Client: The target is a SipW-cognate class signal peptide from Mycobacteriales: MRQVYALAASGLVLGIGATTVAASWVDSTMGDASFRTGTFGIESNVGGGWSSHASSAPGIFTYTPSALLIRPGAFSYGPISLRTVPVSPAASVTLQAATVAGDSTLASALRYRVVKSTTCDASAFSTGTPQFVVGSATVFLSLSTGSAVGAIALPAGGASPGAAVALCFEISLPGTSANWSNSALIGKTATPTWQFSATP

The starting nanobody is: QVQLQESGGGLVQAGGSLRLSCAASGSSYPIDGMGWYRQAPGKEREFVAAIDSDGETLYADSVKGRFTISRDNAKNTVYLQMNSLKPEDTAVYYCAVWLLNSLMSIYWGQGTQVTVSS

Co-folded model of the target and the binder:
Amino acid sequence: MRQVYALAASGLVLGIGATTVAASWVDSTMGDASFRTGTFGIESNVGGGWSSHASSAPGIFTYTPSALLIRPGAFSYGPISLRTVPVSPAASVTLQAATVAGDSTLASALRYRVVKSTTCDASAFSTGTPQFVVGSATVFLSLSTGSAVGAIALPAGGASPGAAVALCFEISLPGTSANWSNSALIGKTATPTWQFSATP
Amino acid sequence: QVQLQESGGGLVQAGGSLRLSCAASGSSYPIDGMGWYRQAPGKEREFVAAIDSDGETLYADSVKGRFTISRDNAKNTVYLQMNSLKPEDTAVYYCAVWLLNSLMSIYWGQGTQVTVSS
């Protein structure tokens, strides 16, 4: 906490400690609240409710889409929203490359794009002026490529969590003759997991 | 369990035509993509043509302009019209269908022989 934990000690003549606060900080494995580097934290929501991550900087957390359609020419869509927790400073979030479980040949053939959008289907990538985090209207990137540093800005939290930023991931196996013909892709599965890195 | 019933193969002279059919039944999931592959003796299976549920098609370069893929979504049936057949089109032709499920399962027909004599 300071590193550790809330290492306390006597410091209280004062100090740290606090209380225990106990009731508070929580938190976690890699890290929380303590004292008070503000209460930096990020929550994510993939549709089932908000989950808290990281209470220290940089905040690191992951995203694994729940279902993929893996045939040549198919697209799969994965929504995730991010926000700061109450009292958190604003955050600058970078999407890093995916780690892929499963078949490595299929993993190398997959491509993706990411936009900021509350709608998460094909229209999020074609209608209006999509706000790309990864890729563009014509460029699909390998899973080994992340976003620009700080591509996702989250407003600060106040008495309530900061305003959410909704993201839509589009994952595909391109519908090329090569992919349709490649027997090494047939019957295989791959599960990508992306990492987000958040800093105040 | 998806069952695929292929038909339409046979012996034909070079320059002739055949139409293959493949009807899918027994699926608990919607059929997404449908396609045709072929395997000549001693060779790897190769892609011939595919069609998605919206009717978008893709052809191998070796068959473009001669073969036409189509589907009837109401019957879950895919067709391959093969015109201007050449001896190098001789192969076992396999139907393939992809189910619209979380694993995108693929199912294969038993294959139908097409033989093009010169």

Consultant: All structures and binding effects here come from computation rather than measurement.

Client: Numbering sequentially along each chain, what comes of changing the binder's tryptophan 98 to threonine and methionine 104 to tyrosine, both in CDR3?

Consultant: That variant is a poorer predicted binder, so the starting design remains the baseline. Trp98 originally rests against the target's Arg71 and Trp180, and Met104 against its Leu69, Ile70 and Arg71. Threonine offers much less surface and tyrosine is stiffer than methionine, but the variant has no reliable pose, and neither replacement can be blamed alone.

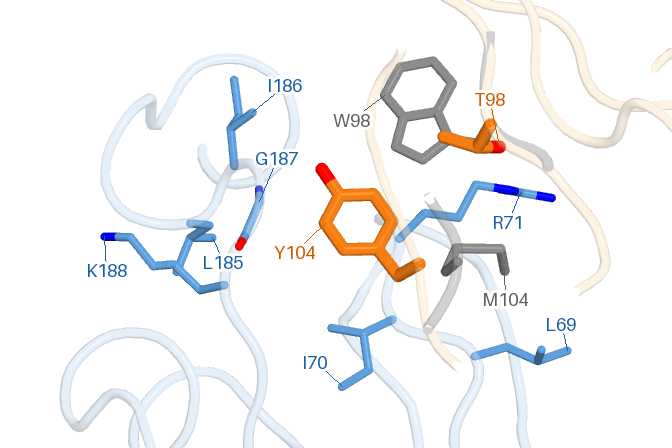
Tryptophan 98 to threonine and methionine 104 to tyrosine, overlaid on the earlier pose, with old side chains gray, new ones orange and target residues, including Leu69, Ile70 and Arg71, blue. Dashes in these pictures mark polar contacts in a single prediction; some don't hold up in repeat predictions, and the text doesn't count them.

Client: What about glycine 33 to leucine in CDR1, with leucine 100 to tyrosine in CDR3?

Consultant: The pair makes a poorer predicted binder and is dropped. In the baseline, Gly33 grazes the target's Arg71 and Leu100 leans on its Leu69. Both replacements add bulk, so crowding is plausible, though the modelled complex is too uncertain to show it.

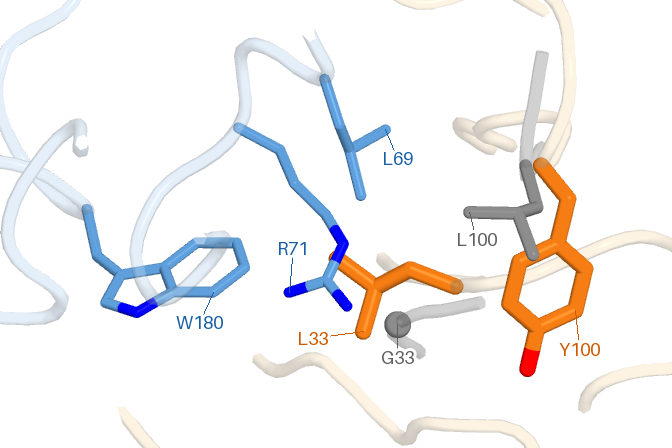
Glycine 33 to leucine and leucine 100 to tyrosine, with target Leu69, Arg71 and Trp180.

Client: And isoleucine 106 to arginine, in CDR3?

Consultant: This is a poorer predicted binder, and the baseline stands. Ile106 makes a hydrophobic contact with the target's Ile186. Arginine brings charge and flexibility, but without a dependable pose the contacts cannot explain the setback.

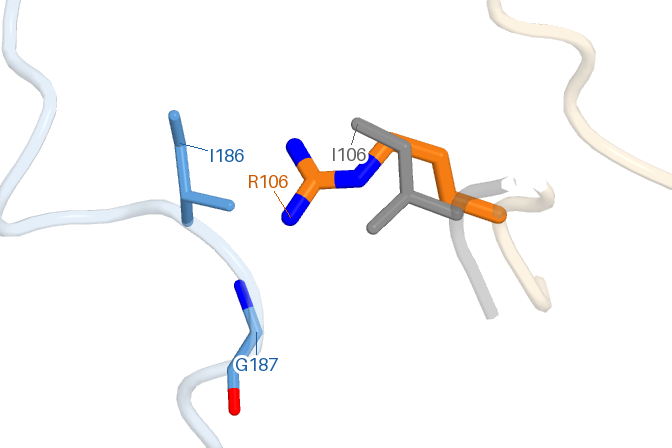
Isoleucine 106 to arginine, with target Ile186 and Gly187.

Client: How does aspartate 52 to asparagine in CDR2 fare alongside asparagine 101 to glutamine in CDR3?

Consultant: The result is a poorer predicted binder, so neither is kept. Asp52 lies just within reach of the target's Arg71, and Asn101 brushes its Leu69. Removing a negative charge near arginine may weaken an attraction, but the variant cannot be placed with confidence, and the longer glutamine could also matter.

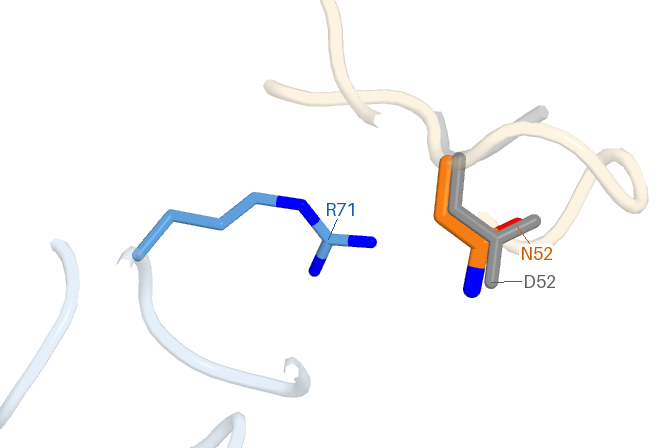
Aspartate 52 to asparagine, with target Arg71.

Client: What does glycine 33 to alanine do by itself?

Consultant: It gives a better predicted binder and becomes the baseline. Where glycine only skimmed the target's Arg71, Ala33 sits against it, although the binder's Leu100 loses its contact with target Leu69. A methyl group probably fills a small gap and steadies the backbone, at a spot where leucine may have been too large.

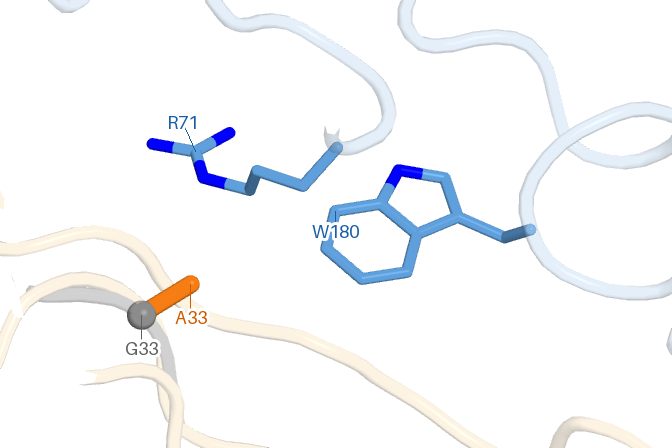
Glycine 33 to alanine, with the old binder overlaid on the new pose beside target Arg71 and Trp180.

Client: How about methionine 104 to leucine?

Consultant: It is a comparable predicted binder, so methionine stays. In this baseline Met104 meets the target's Leu69 and Arg71, whereas Leu104 meets its Leu69 and Ile70. That looks like an even trade between similarly sized hydrophobic side chains.

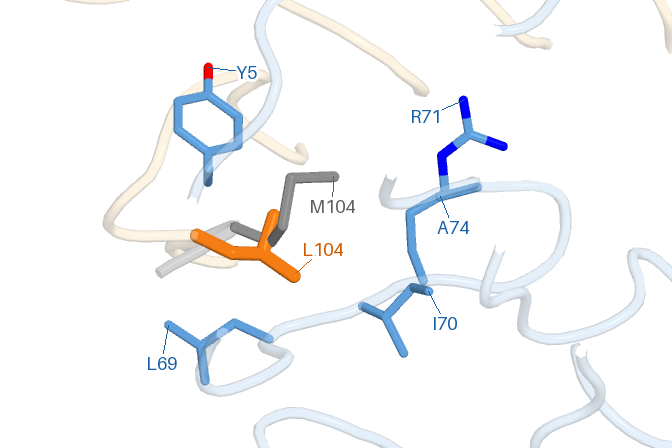
Methionine 104 to leucine, with target Leu69, Ile70 and Arg71.

Client: What happens with aspartate 32 to tyrosine, in CDR1?

Consultant: That variant is a far poorer predicted binder and is discarded. Asp32 forms a salt bridge with the target's Arg71, which a neutral aromatic ring cannot reproduce. No trustworthy pose emerges, but the lost charge pairing is a likely cause, perhaps compounded by tyrosine's bulk.

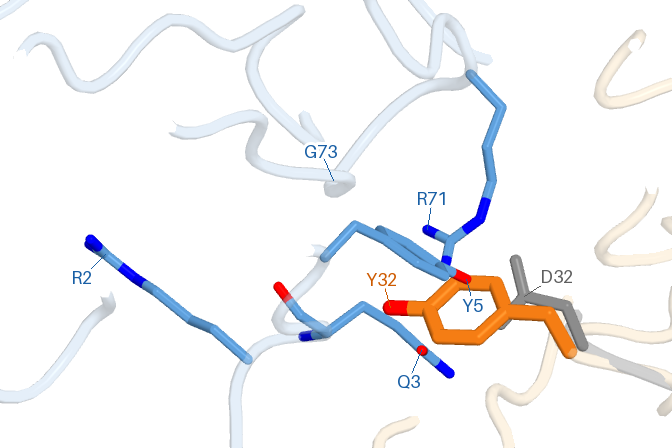
Aspartate 32 to tyrosine, overlaid on the earlier pose, with target Gln3, Tyr5 and Arg71.

Client: Suppose leucine 100 to histidine comes with isoleucine 106 to arginine?

Consultant: Together they make neither a better nor a poorer predicted binder, and the baseline holds. Leu100 has no lasting contact here, and His100 only brushes the target's Leu69. Arg106 lies against target Ile186 as isoleucine did, presumably using the hydrocarbon part of its side chain. Arginine is thus tolerated in this setting, despite its earlier result.

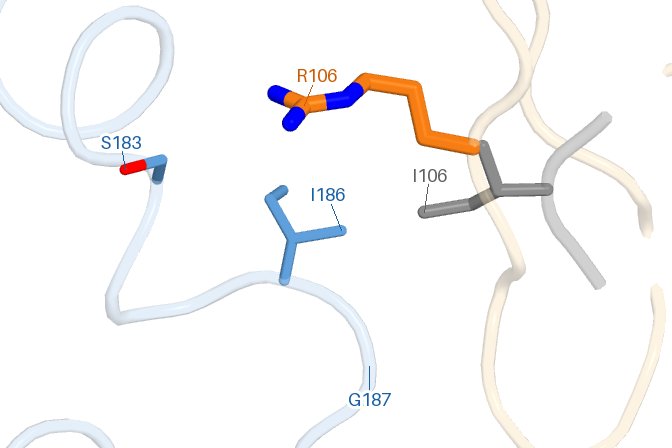
Isoleucine 106 to arginine, with target Ser183, Ile186 and Gly187.

Client: What of aspartate 54 to isoleucine and glutamate 56 to isoleucine, in CDR2?

Consultant: As a predicted binder it is about equal, and it is not adopted. Neither position engages the target steadily, before or after, so the added hydrophobic surface seems to find no partner. The binder's framework Tyr37 gains a contact with target Ile186, without evident benefit.

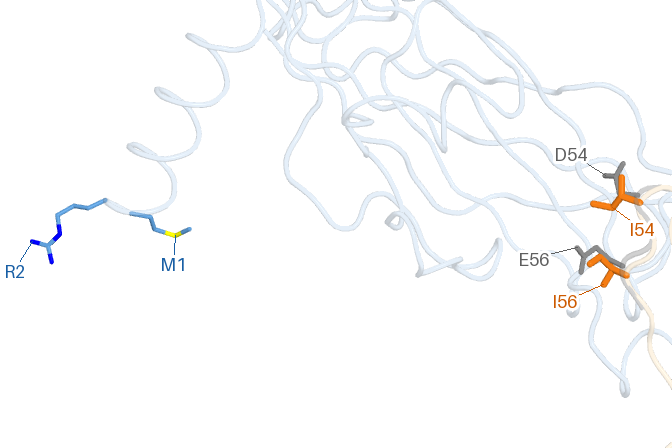
Aspartate 54 to isoleucine and glutamate 56 to isoleucine, with target Met1 and Arg2.

Client: And serine 53 to glycine with leucine 58 to phenylalanine, also in CDR2?

Consultant: This variant is a better predicted binder, and both replacements enter the baseline. Position 53 makes no stable contact in either form. Leu58 touches the target's Thr176 and Trp180, while Phe58 spans its Gly73, Gly175 and Trp180. A flat ring suits the exposed backbone of glycines, which may explain the gain, though a contribution from the binder's more flexible Gly53 cannot be excluded.

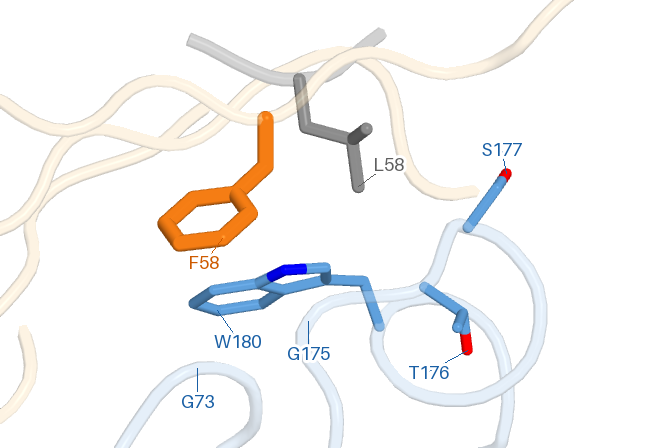
Leucine 58 to phenylalanine, with target Gly73, Gly175, Thr176 and Trp180.

Client: What follows from tyrosine 29 to phenylalanine in CDR1, plus tryptophan 98 to serine?

Consultant: A poorer predicted binder results, and the baseline is retained. Position 29 has no consistent target contact with either ring. Trp98 presses against the target's Arg71 and Trp180, and the small serine holds on to neither. That lost packing is the likelier cause, although the replacements are not separated.

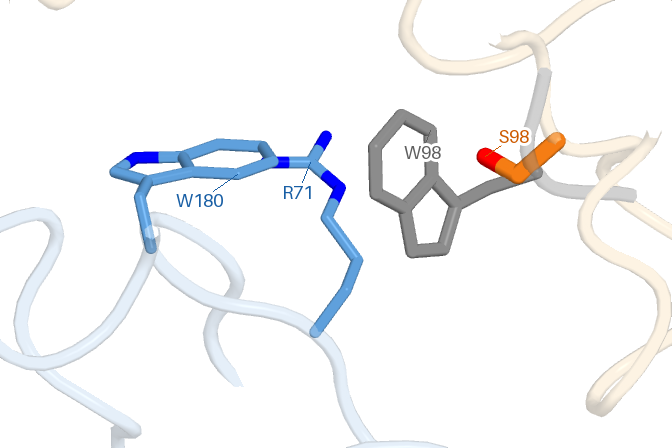
Tryptophan 98 to serine, with target Arg71 and Trp180.

Client: How do phenylalanine 58 to tryptophan and methionine 104 to valine do together?

Consultant: They yield a similar predicted binder and are not carried forward. Trp58 keeps the contacts with target Gly73, Gly175 and Trp180, while the shorter Val104 loses methionine's contact with target Arg71. The pose shifts, and the binder's Tyr59 gains a backbone hydrogen bond to target Ser177. Gains and losses may cancel.

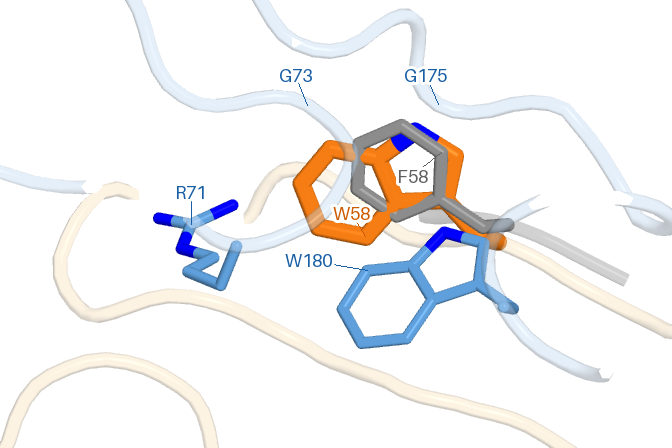
Phenylalanine 58 to tryptophan, with target Gly73, Gly175 and Trp180.

Client: What about aspartate 32 to threonine, with serine 102 to asparagine in CDR3?

Consultant: It is a poorer predicted binder, leaving the baseline unchanged. Thr32 hydrogen-bonds to the target's Arg71, including through backbone, but the salt bridge is gone. Asn102 grazes target Thr189, where serine had no steady partner. The binder also repositions, bringing its Leu100 onto target Leu69 and its Leu103 onto target Thr189. These additions apparently fail to make up for the charge pair.

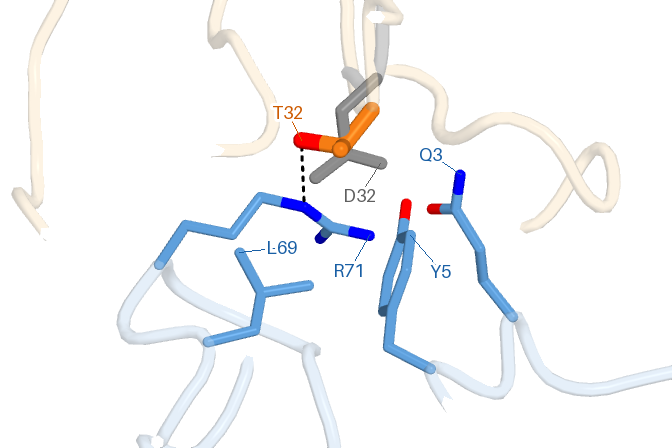
Aspartate 32 to threonine, with target Gln3, Tyr5, Leu69 and Arg71.

Client: And serine 102 to proline, combined with isoleucine 106 to arginine?

Consultant: That combination is a better predicted binder and becomes the baseline. Pro102 lightly touches the target's Leu69, which serine did not, and Arg106 preserves the contact with its Ile186. The binder's framework Phe47 also gains a contact with target Ser177. Proline may stiffen CDR3 in a helpful shape, but it is never tried alone, and arginine's effect seems to depend on the surrounding sequence.

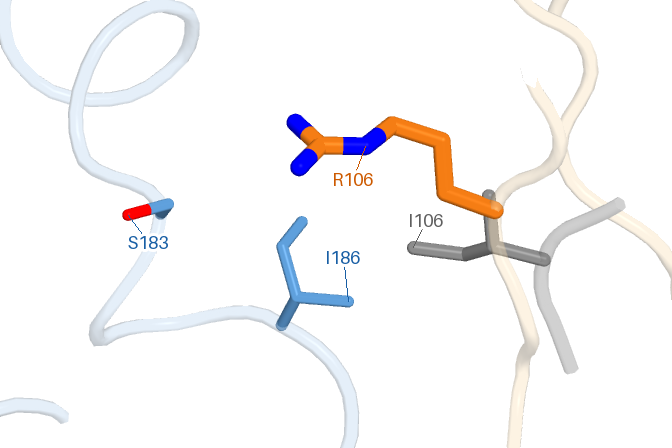
Isoleucine 106 to arginine, with target Ser183 and Ile186.

Client: What is the effect of tyrosine 59 to valine, in CDR2?

Consultant: The variant is much the same as a predicted binder, so tyrosine remains. Either residue only skims the target's Ser177, suggesting that the ring contributes little to this interface.

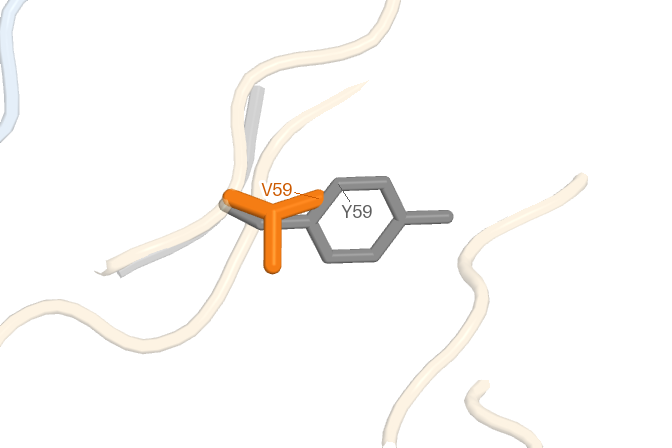
Tyrosine 59 to valine, with no target residue near enough to draw.

Client: How does phenylalanine 58 to tryptophan fare with methionine 104 to leucine?

Consultant: The pair produces a better predicted binder, and both are kept. Trp58 covers the same target residues as phenylalanine, Gly73, Gly175 and Trp180, with a broader ring system. Leu104 retains target Leu69 and exchanges Arg71 for Ile70. Leucine alone made little difference earlier, as did tryptophan paired with valine, so the larger ring may help provided position 104 still reaches the target.

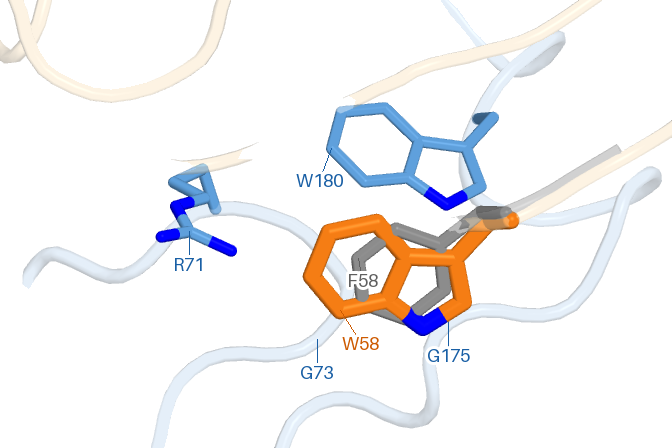
Phenylalanine 58 to tryptophan, with target Arg71, Gly73, Gly175 and Trp180.

Client: Which design is best overall?

Consultant: That last variant, a far better predicted binder than the start, with a confidently modelled interface: QVQLQESGGGLVQAGGSLRLSCAASGSSYPIDAMGWYRQAPGKEREFVAAIDGDGETWYADSVKGRFTISRDNAKNTVYLQMNSLKPEDTAVYYCAVWLLNPLLSRYWGQGTQVTVSS

It carries glycine 33 to alanine, serine 53 to glycine, leucine 58 to tryptophan, serine 102 to proline, methionine 104 to leucine and isoleucine 106 to arginine.

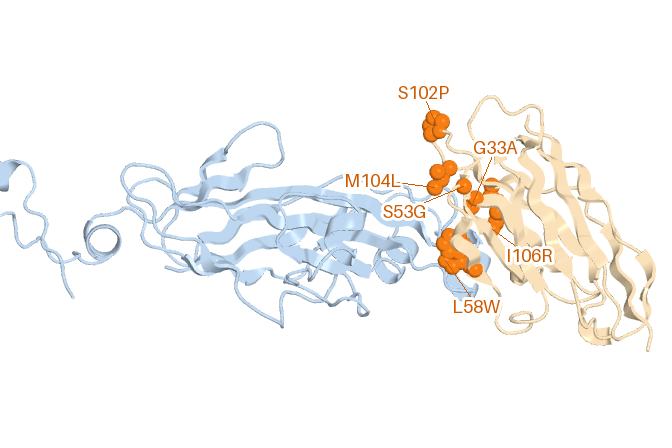
The whole final complex, with the target pale blue, the binder pale orange and side chains that differ from the start as orange spheres.

Client: So what does this target want from a binder?

Consultant: The predictions favor a binder built around the target's Arg71 and Trp180. Arg71 is best met by negative charge, with salt bridges from the binder's Asp32 and Asp52, and a small Ala33 that fits against both target residues. Trp180 is surrounded by the binder's aromatic Tyr37, Phe47, Trp58 and Trp98, along with Ala50, and Tyr37 also hydrogen-bonds to its backbone.

A broad ring at binder position 58 suits the target's Gly73 and Gly175. Position 104 appears to want a hydrophobic side chain long enough to reach target Leu69 and Ile70. Position 106 should keep contact with target Ile186, with arginine coming out ahead only alongside Pro102.

The predictions argue against neutralizing Asp32 or shrinking Trp98, and more tentatively against neutralizing Asp52 or putting bulk at position 33. Hydrophobic side chains at 54 and 56, off the contact surface, bring no expected gain.